# Mutating an antibody Fv against elongation factor Tu

Target, elongation factor Tu: MRDPDVEAIFKFIKPEDGGRKLCVSGYRPAHKVCENYLTTGIHHYYDKDIVYPGEFIWGTITFITPEYYPNCLWKGKIITIQEGRKIVGYAEIVKIFNKILRSDNKTEHDNGV

Starting Fv, numbered sequentially along each chain: VH: QVQLKESGPDLVQPSQTLSLTCTVSGFSLTDYYLHWVRQPPGKGLEWVGTLYDDEDTVYNSALKSRLSISRDTSKNQVFLKLSSLETEDTAMYYCTRDFLRLRKPVRISYWGQGTSVTVSS VL: DIQMTQTTSSLSASLGDRVTFSCRASQDILNLVNWYQQKPDGTVKLLIFYLQFPTSGVPSRFSGSGSGTDYSLTIANLEQEDFATYFCQQPGRRGRTFGSGTKLEIK

Predicted structure:
Amino acid sequence: MRDPDVEAIFKFIKPEDGGRKLCVSGYRPAHKVCENYLTTGIHHYYDKDIVYPGEFIWGTITFITPEYYPNCLWKGKIITIQEGRKIVGYAEIVKIFNKILRSDNKTEHDNGV
Amino acid sequence: QVQLKESGPDLVQPSQTLSLTCTVSGFSLTDYYLHWVRQPPGKGLEWVGTLYDDEDTVYNSALKSRLSISRDTSKNQVFLKLSSLETEDTAMYYCTRDFLRLRKPVRISYWGQGTSVTVSS
Amino acid sequence: DIQMTQTTSSLSASLGDRVTFSCRASQDILNLVNWYQQKPDGTVKLLIFYLQFPTSGVPSRFSGSGSGTDYSLTIANLEQEDFATYFCQQPGRRGRTFGSGTKLEIK
């Protein structure tokens, strides 16, 4: 019910490389949103109920506790998608709807992962 | 066909402002991010800055105080201005289109041929 | 900024050989490494993004691997067009930093 926090482009690792066989909207993986912060976000994929590794997938993420990691995201940031310590894919942030997450992009230093 | 072509002066003096233009064709500047990358003679590649699809920018922190990137979408041009030139700014300057197309992802990277700039006193 | 280190400046190899290029990041980059090829004429091409994904048209003989701070590009069965300089890059805003490059020369 809560509006999405970000719009993103997803790229999932193939199952033969340790990734998932498929994803459906409502998938709730962890994301590395800041240097020492993994948090659950809920994926919604546009125009498809089932998506497969090897495609670029457009959609949204709704994070469960965005207020705990303010100013962590910016356009073009790439965050990992994880099941525990295992990276299963990547999300490039293309739009940030929830202002609490938006870093001050005019004055900020480059950040890594 | 997709093309990016860098142009500008090949010889400039220290303390002047470098102005380069990247002229693009075969794609829309609103569909991709665009990067400037430079390569000093005999050295590796150095990212200069990024122009996003909405004209927002992010710059290499070492260059940020002297750097401006902008565009004129109607002319298919992206501009780089680097002020207070130093001899260390001597390099080949490339513009490059990001590999990811917004809204319809396509995985094709394209680089311009580069333009050589010498900063000499 | 995140530093990317390629300690080997050049390698020599013959057609058909298998070569591996090494790259080390100054901190964990969570598999976010890209690999570029620069031909002798100056032409630059992105080969591999996010550790392991090839861009369109990149032959299967190119592969990337690694984790944490240590990453590699491998070319199996070298062909004539593969003799070039190879750069690693971390694509994050902390410099979008390239390594210094490793030149692959024909033996």

All structures and outcomes here are computed predictions about the interface, not measurements.

## Round 1: heavy-chain p.Arg103Gly and p.Arg107Lys, light-chain p.Gly92Leu

Heavy-chain Arg103 rests on target Trp58, and heavy-chain Arg107 on target Phe56, near the like-charged Lys11. Light-chain Gly92 has no stable partner. Do these mutations reduce affinity?

Yes, predicted affinity falls sharply, and the starting Fv remains the working design. The variant cannot be placed reliably, so contacts cannot explain why.

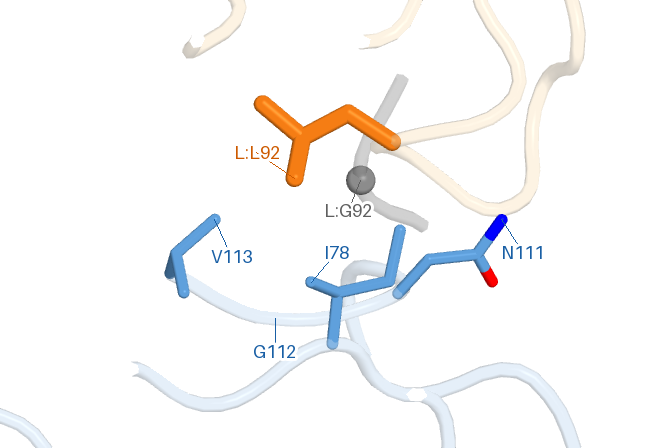
Light-chain p.Gly92Leu, old residue gray and new orange, with target Ile78, Asn111 and Val113 in blue. Here and below, any dashes link polar atoms that lie close in one sampled model; some don't hold up in repeat predictions, and the text doesn't count them.

## Round 2: heavy-chain p.Arg107Thr, light-chain p.Phe49Leu

Both original residues lie against target Phe56. Would this variant hurt the binder's grip?

Yes, it is predicted to weaken binding and is dropped. Light-chain Leu49 still reaches target Phe56, but heavy-chain Thr107 holds nothing steadily. The Fv shifts, and heavy-chain Tyr33 and Asp53 lose target Lys75. Despite some new contacts elsewhere, the smaller side chains may brace the Fv less well.

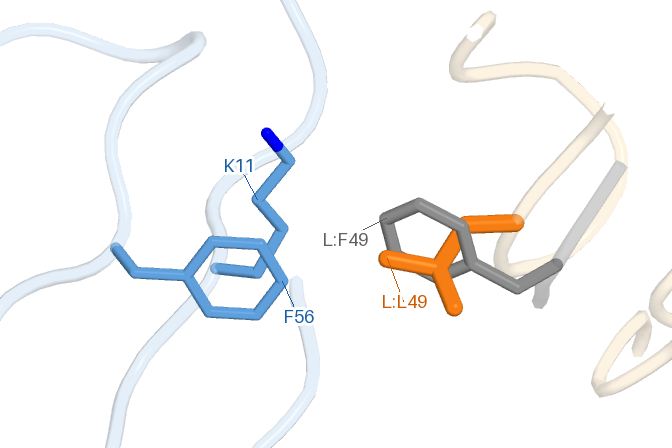
Light-chain p.Phe49Leu with target Lys11 and Phe56.

## Round 3: heavy-chain p.Pro105Tyr, light-chain p.Leu32Ile

Heavy-chain Pro105 touches target Ile9 and Phe56; light-chain Leu32 touches target Ile78, Tyr90 and Val113. True or false: relative to the working design, this pair would favor binding.

True, by prediction, and both are kept. Heavy-chain Tyr105 retains target Phe56, light-chain Ile32 retains target Ile78 and Tyr90, and light-chain Asn31 gains target Ile87. Isoleucine's branching may suit this hydrophobic patch, though either mutation could be responsible.

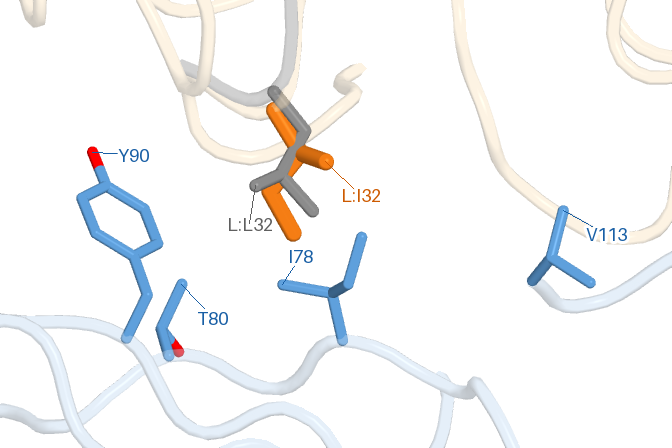
Light-chain p.Leu32Ile with target Ile78, Thr80, Tyr90 and Val113.

## Round 4: heavy-chain p.Tyr33Glu, light-chain p.Phe53Met

Heavy-chain Tyr33 leans on target Lys75, while light-chain Phe53 covers target Lys11, Ile13 and Tyr90. Would replacing them disrupt binding?

Yes, modelled binding is severely disrupted, and neither mutation is kept. No dependable arrangement emerges. Losing two aromatic packing surfaces is a plausible cause, but their effects cannot be separated.

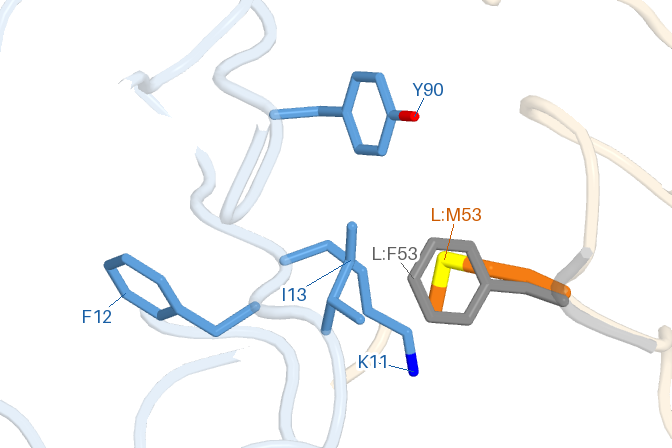
Light-chain p.Phe53Met, overlaid on the working design's pose, with target Lys11, Phe12, Ile13 and Tyr90.

## Round 5: heavy-chain p.Tyr33Thr and p.Asp54Asn, light-chain p.Arg93Lys

Heavy-chain Tyr33 and Asp54 hold target Lys75 through packing and a salt bridge. Light-chain Arg93 engages target Trp74, Ser103 and Asp110. Do these mutations reduce affinity?

Yes, computed affinity drops steeply, so the working design stands. The variant's position is uncertain, but removing both a ring and a negative charge around target Lys75 may be costly.

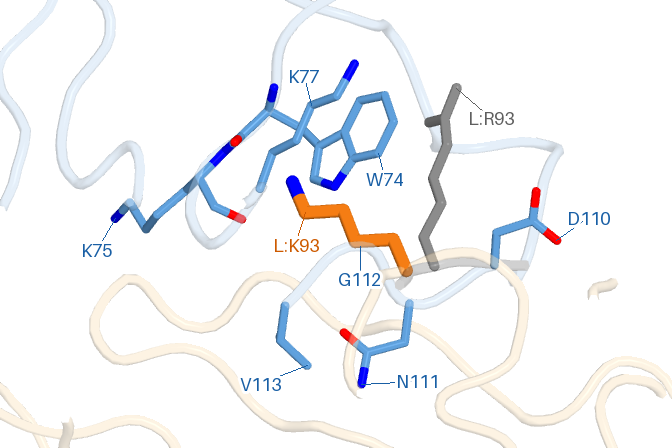
Light-chain p.Arg93Lys, overlaid on the working design's pose, with target Trp74, Lys75 and Asp110.

## Round 6: heavy-chain p.Asp54Tyr, light-chain p.Arg96Leu

Heavy-chain Asp54 pairs with target Lys75, and light-chain Arg96 touches target Val113. Would this variant hurt the binder's grip?

Yes, binding is expected to weaken greatly, and the pair is discarded. There is no trustworthy complex to inspect, but tyrosine cannot supply aspartate's salt bridge, which may contribute.

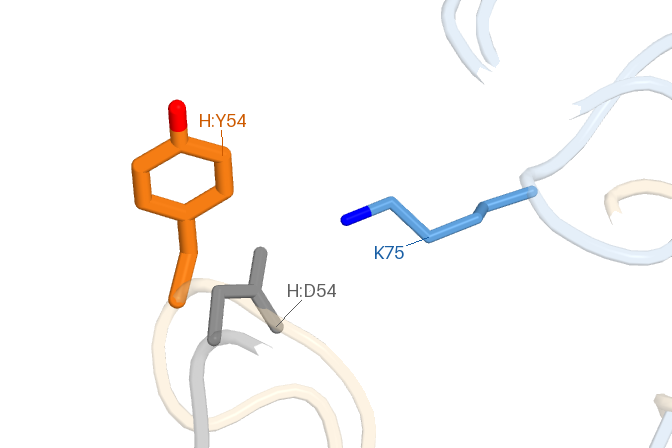
Heavy-chain p.Asp54Tyr, overlaid on the working design's pose, with target Lys75.

## Round 7: heavy-chain p.Arg107Phe, light-chain p.Tyr50Gln

Heavy-chain Arg107 meets target Phe56 and now forms a salt bridge with target Glu92. Light-chain Tyr50 sits against target Ile78 and Tyr90. True or false: these mutations would favor binding.

False; they strongly disfavor predicted binding and are dropped. The Fv moves. Heavy-chain Phe107 keeps target Phe56 without the salt bridge, and light-chain Gln50 keeps only target Tyr90. Lost charge pairing and thinner hydrophobic cover could both matter.

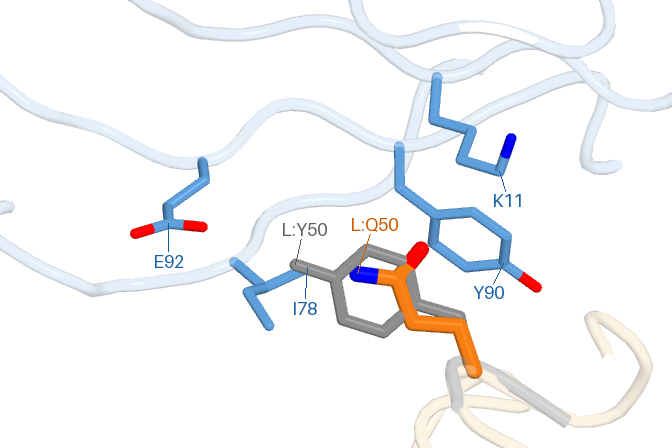
Light-chain p.Tyr50Gln with target Lys11, Ile78, Tyr90 and Glu92.

## Round 8: heavy-chain p.Val58Tyr, light-chain p.Arg96Trp

Heavy-chain Val58 contacts target Asn111, and light-chain Arg96 contacts target Val113. Would two aromatic replacements disrupt binding?

No, they enhance modelled binding and join the working design. Heavy-chain Tyr58 only grazes target Asn105, and light-chain Trp96 finds no lasting partner. The benefit may be indirect: as the Fv resettles, heavy-chain Asp56 hydrogen-bonds to target Asn105, while light-chain Tyr50 and Arg94 gain target Lys11 and Trp74, respectively.

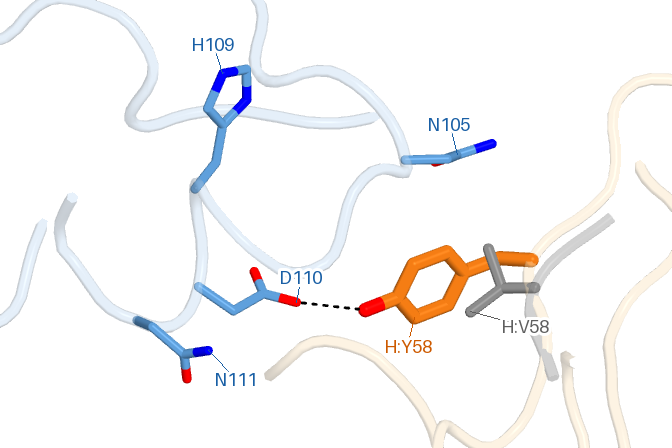
Heavy-chain p.Val58Tyr with target Asn105, His109, Asp110 and Asn111.

## Round 9: heavy-chain p.Tyr105Phe and p.Arg107Lys

Heavy-chain Tyr105 now just brushes target Phe56, while heavy-chain Arg107 engages target Phe56 and Glu92. Do these conservative mutations reduce affinity?

Yes, they reduce predicted affinity and are set aside. Heavy-chain Phe105 settles against target Ile9 and Phe56. Heavy-chain Lys107 keeps target Phe56 but loses the salt bridge, hinting that arginine's reach or shape matters beyond its charge. Light-chain Arg94 also loses a hydrogen bond to target Ser103.

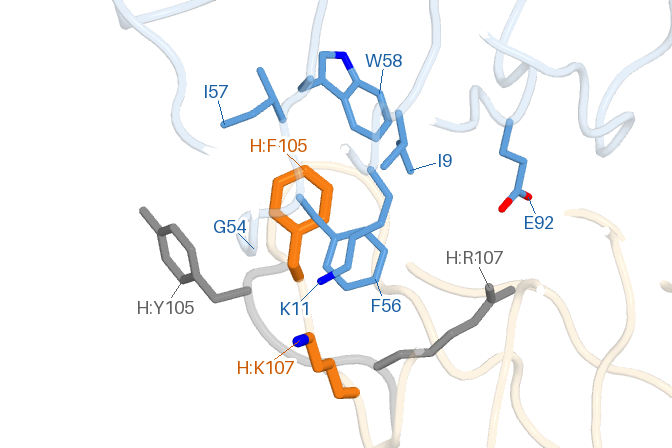
Heavy-chain p.Tyr105Phe and p.Arg107Lys with target Ile9, Phe56 and Glu92.

## Round 10: heavy-chain p.Lys104Asp, light-chain p.Leu30Asp and p.Gly92Tyr

Heavy-chain Lys104 skims target Phe56. Light-chain Leu30 lies against target Lys32 and Thr80, and light-chain Gly92 shares a backbone hydrogen bond with target Ile78. Would this variant hurt the binder's grip?

No, it is predicted to improve it, and all three carry forward. Light-chain Asp30 keeps both contacts and adds a salt bridge to target Lys32. Light-chain Tyr92 meets target Glu35, which also pairs with light-chain Arg93. Heavy-chain Asp104 has no steady partner. Better charge matching may explain the gain, though no mutation is tested alone.

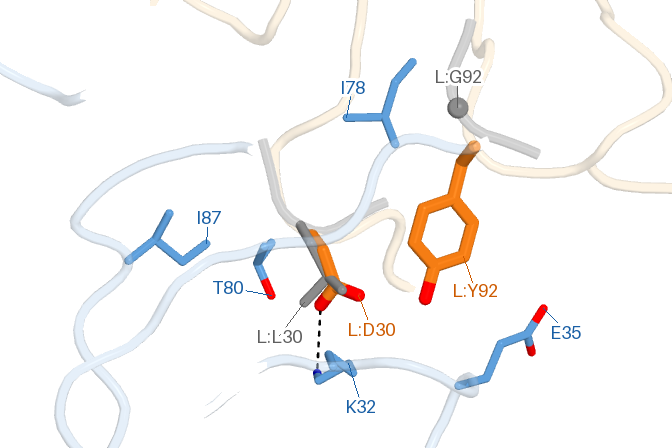
Light-chain p.Leu30Asp and p.Gly92Tyr with target Lys32, Glu35, Ile78 and Thr80.

## Round 11: heavy-chain p.Leu100Tyr, light-chain p.Pro91Asp

Heavy-chain Leu100 touches target Phe56, and light-chain Pro91 touches target Ile78. True or false: this pair would favor binding.

False; computed binding is about the same, and the working design stays. Heavy-chain Tyr100 reaches target Ile9 and Glu92, while heavy-chain Phe99 takes over at target Phe56. Light-chain Asp91 scarcely reaches target Ile78. Gains and losses may cancel.

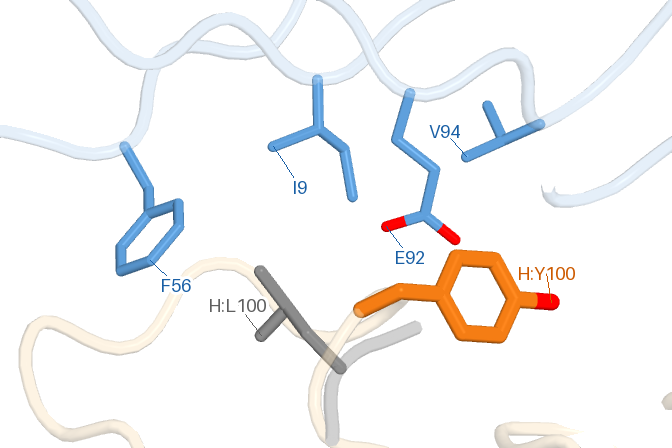
Heavy-chain p.Leu100Tyr with target Ile9, Phe56 and Glu92.

## Round 12: light-chain p.Phe53Tyr and p.Arg94Tyr

Light-chain Phe53 nestles among target Lys11, Phe12, Ile13 and Tyr90; light-chain Arg94 rests on target Trp74. Would two tyrosines disrupt binding?

Yes, predicted binding suffers badly, and both are discarded. Light-chain Tyr53 retains only target Lys11, and light-chain Tyr94 trades target Trp74 for Glu108 and a hydrogen bond to Glu35. Lost hydrophobic packing at either site could be responsible.

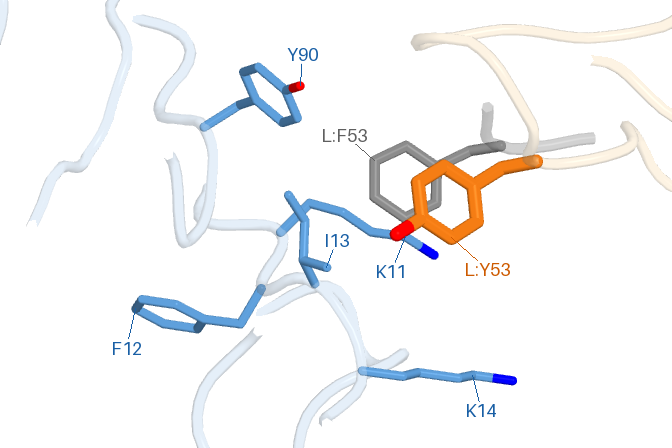
Light-chain p.Phe53Tyr with target Lys11, Phe12, Ile13 and Tyr90.

## Round 13: light-chain p.Phe53Asp and p.Arg93Thr

Light-chain Phe53 has those same four partners, and light-chain Arg93 pairs with target Glu35. Do these mutations reduce affinity?

No, they leave predicted affinity roughly as is, and are not adopted. Light-chain Asp53 forms a salt bridge with target Lys11, perhaps repaying the lost packing as methionine and tyrosine cannot. Light-chain Thr93 only brushes target Trp74.

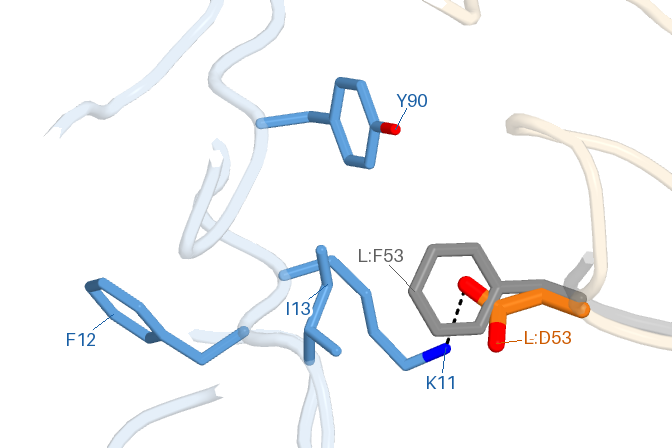
Light-chain p.Phe53Asp with target Lys11, Phe12, Ile13 and Tyr90.

## Round 14: heavy-chain p.Leu100Met, light-chain p.Arg93Asn

Heavy-chain Leu100 contacts target Phe56, and light-chain Arg93 bridges to target Glu35. Would this variant hurt the binder's grip?

No, modelled binding holds about steady, and the working design is unchanged. Heavy-chain Met100, also hydrophobic, preserves the contact. Light-chain Asn93 grazes target Trp74 and gives up the salt bridge, suggesting that bridge is dispensable.

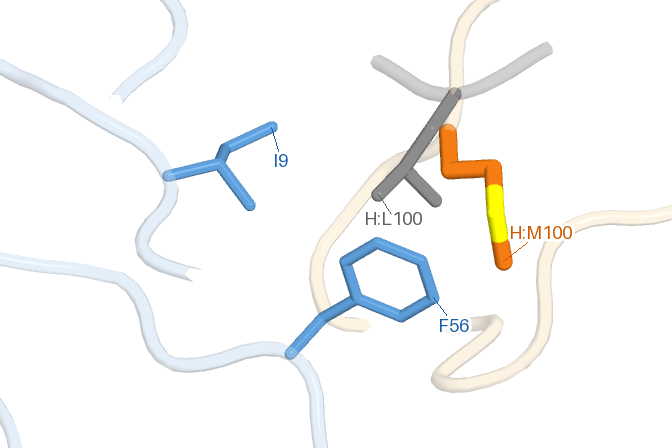
Heavy-chain p.Leu100Met with target Ile9 and Phe56.

## The resulting design and the target's preferences

The best design comes from round 10 and is predicted to bind far better than the start, with a confidently modelled interface. It carries heavy-chain p.Val58Tyr, p.Lys104Asp and p.Pro105Tyr, and light-chain p.Leu30Asp, p.Leu32Ile, p.Gly92Tyr and p.Arg96Trp.

Its sequence: VH: QVQLKESGPDLVQPSQTLSLTCTVSGFSLTDYYLHWVRQPPGKGLEWVGTLYDDEDTYYNSALKSRLSISRDTSKNQVFLKLSSLETEDTAMYYCTRDFLRLRDYVRISYWGQGTSVTVSS VL: DIQMTQTTSSLSASLGDRVTFSCRASQDIDNIVNWYQQKPDGTVKLLIFYLQFPTSGVPSRFSGSGSGTDYSLTIANLEQEDFATYFCQQPYRRGWTFGSGTKLEIK

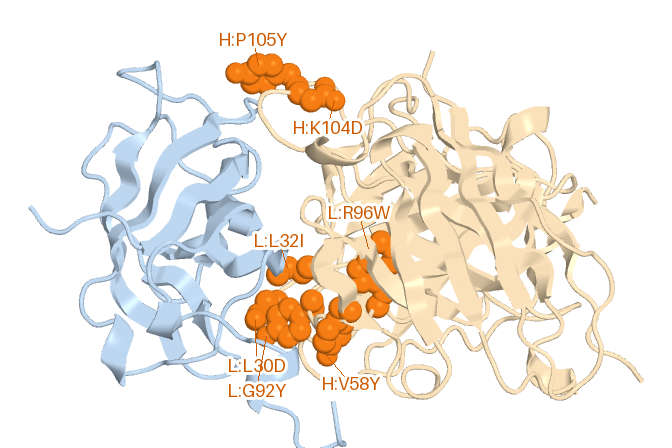
The final complex, with the target pale blue, the Fv pale orange and mutated side chains as orange spheres.

Because every round combines mutations, preferences at single positions are inferences. The predictions favor hydrophobic cover for target Ile78 and Tyr90 from light-chain Ile32 and Tyr50. Around target Phe56, they favor light-chain Phe49, heavy-chain Arg107 and a sizable side chain (leucine, methionine or tyrosine) at heavy-chain 100. Heavy-chain Arg103 and light-chain Arg94 lay long side chains against target Trp58 and Trp74, respectively. Aromatics at heavy-chain 58 and 105 and light-chain 92 and 96 accompany predicted gains.

The predictions also favor acids facing target lysines: light-chain Asp30 at Lys32, and heavy-chain Asp53 and Asp54, flanked by Tyr33 and Tyr52, at Lys75. Light-chain 53 appears to accept phenylalanine for packing or aspartate for charge pairing, and light-chain 93 tolerates smaller polar residues.

They argue against stripping the rings or charge around target Lys75, replacing heavy-chain Arg107, or giving up aromatic packing at light-chain 49, 50 or 53 without a compensating interaction.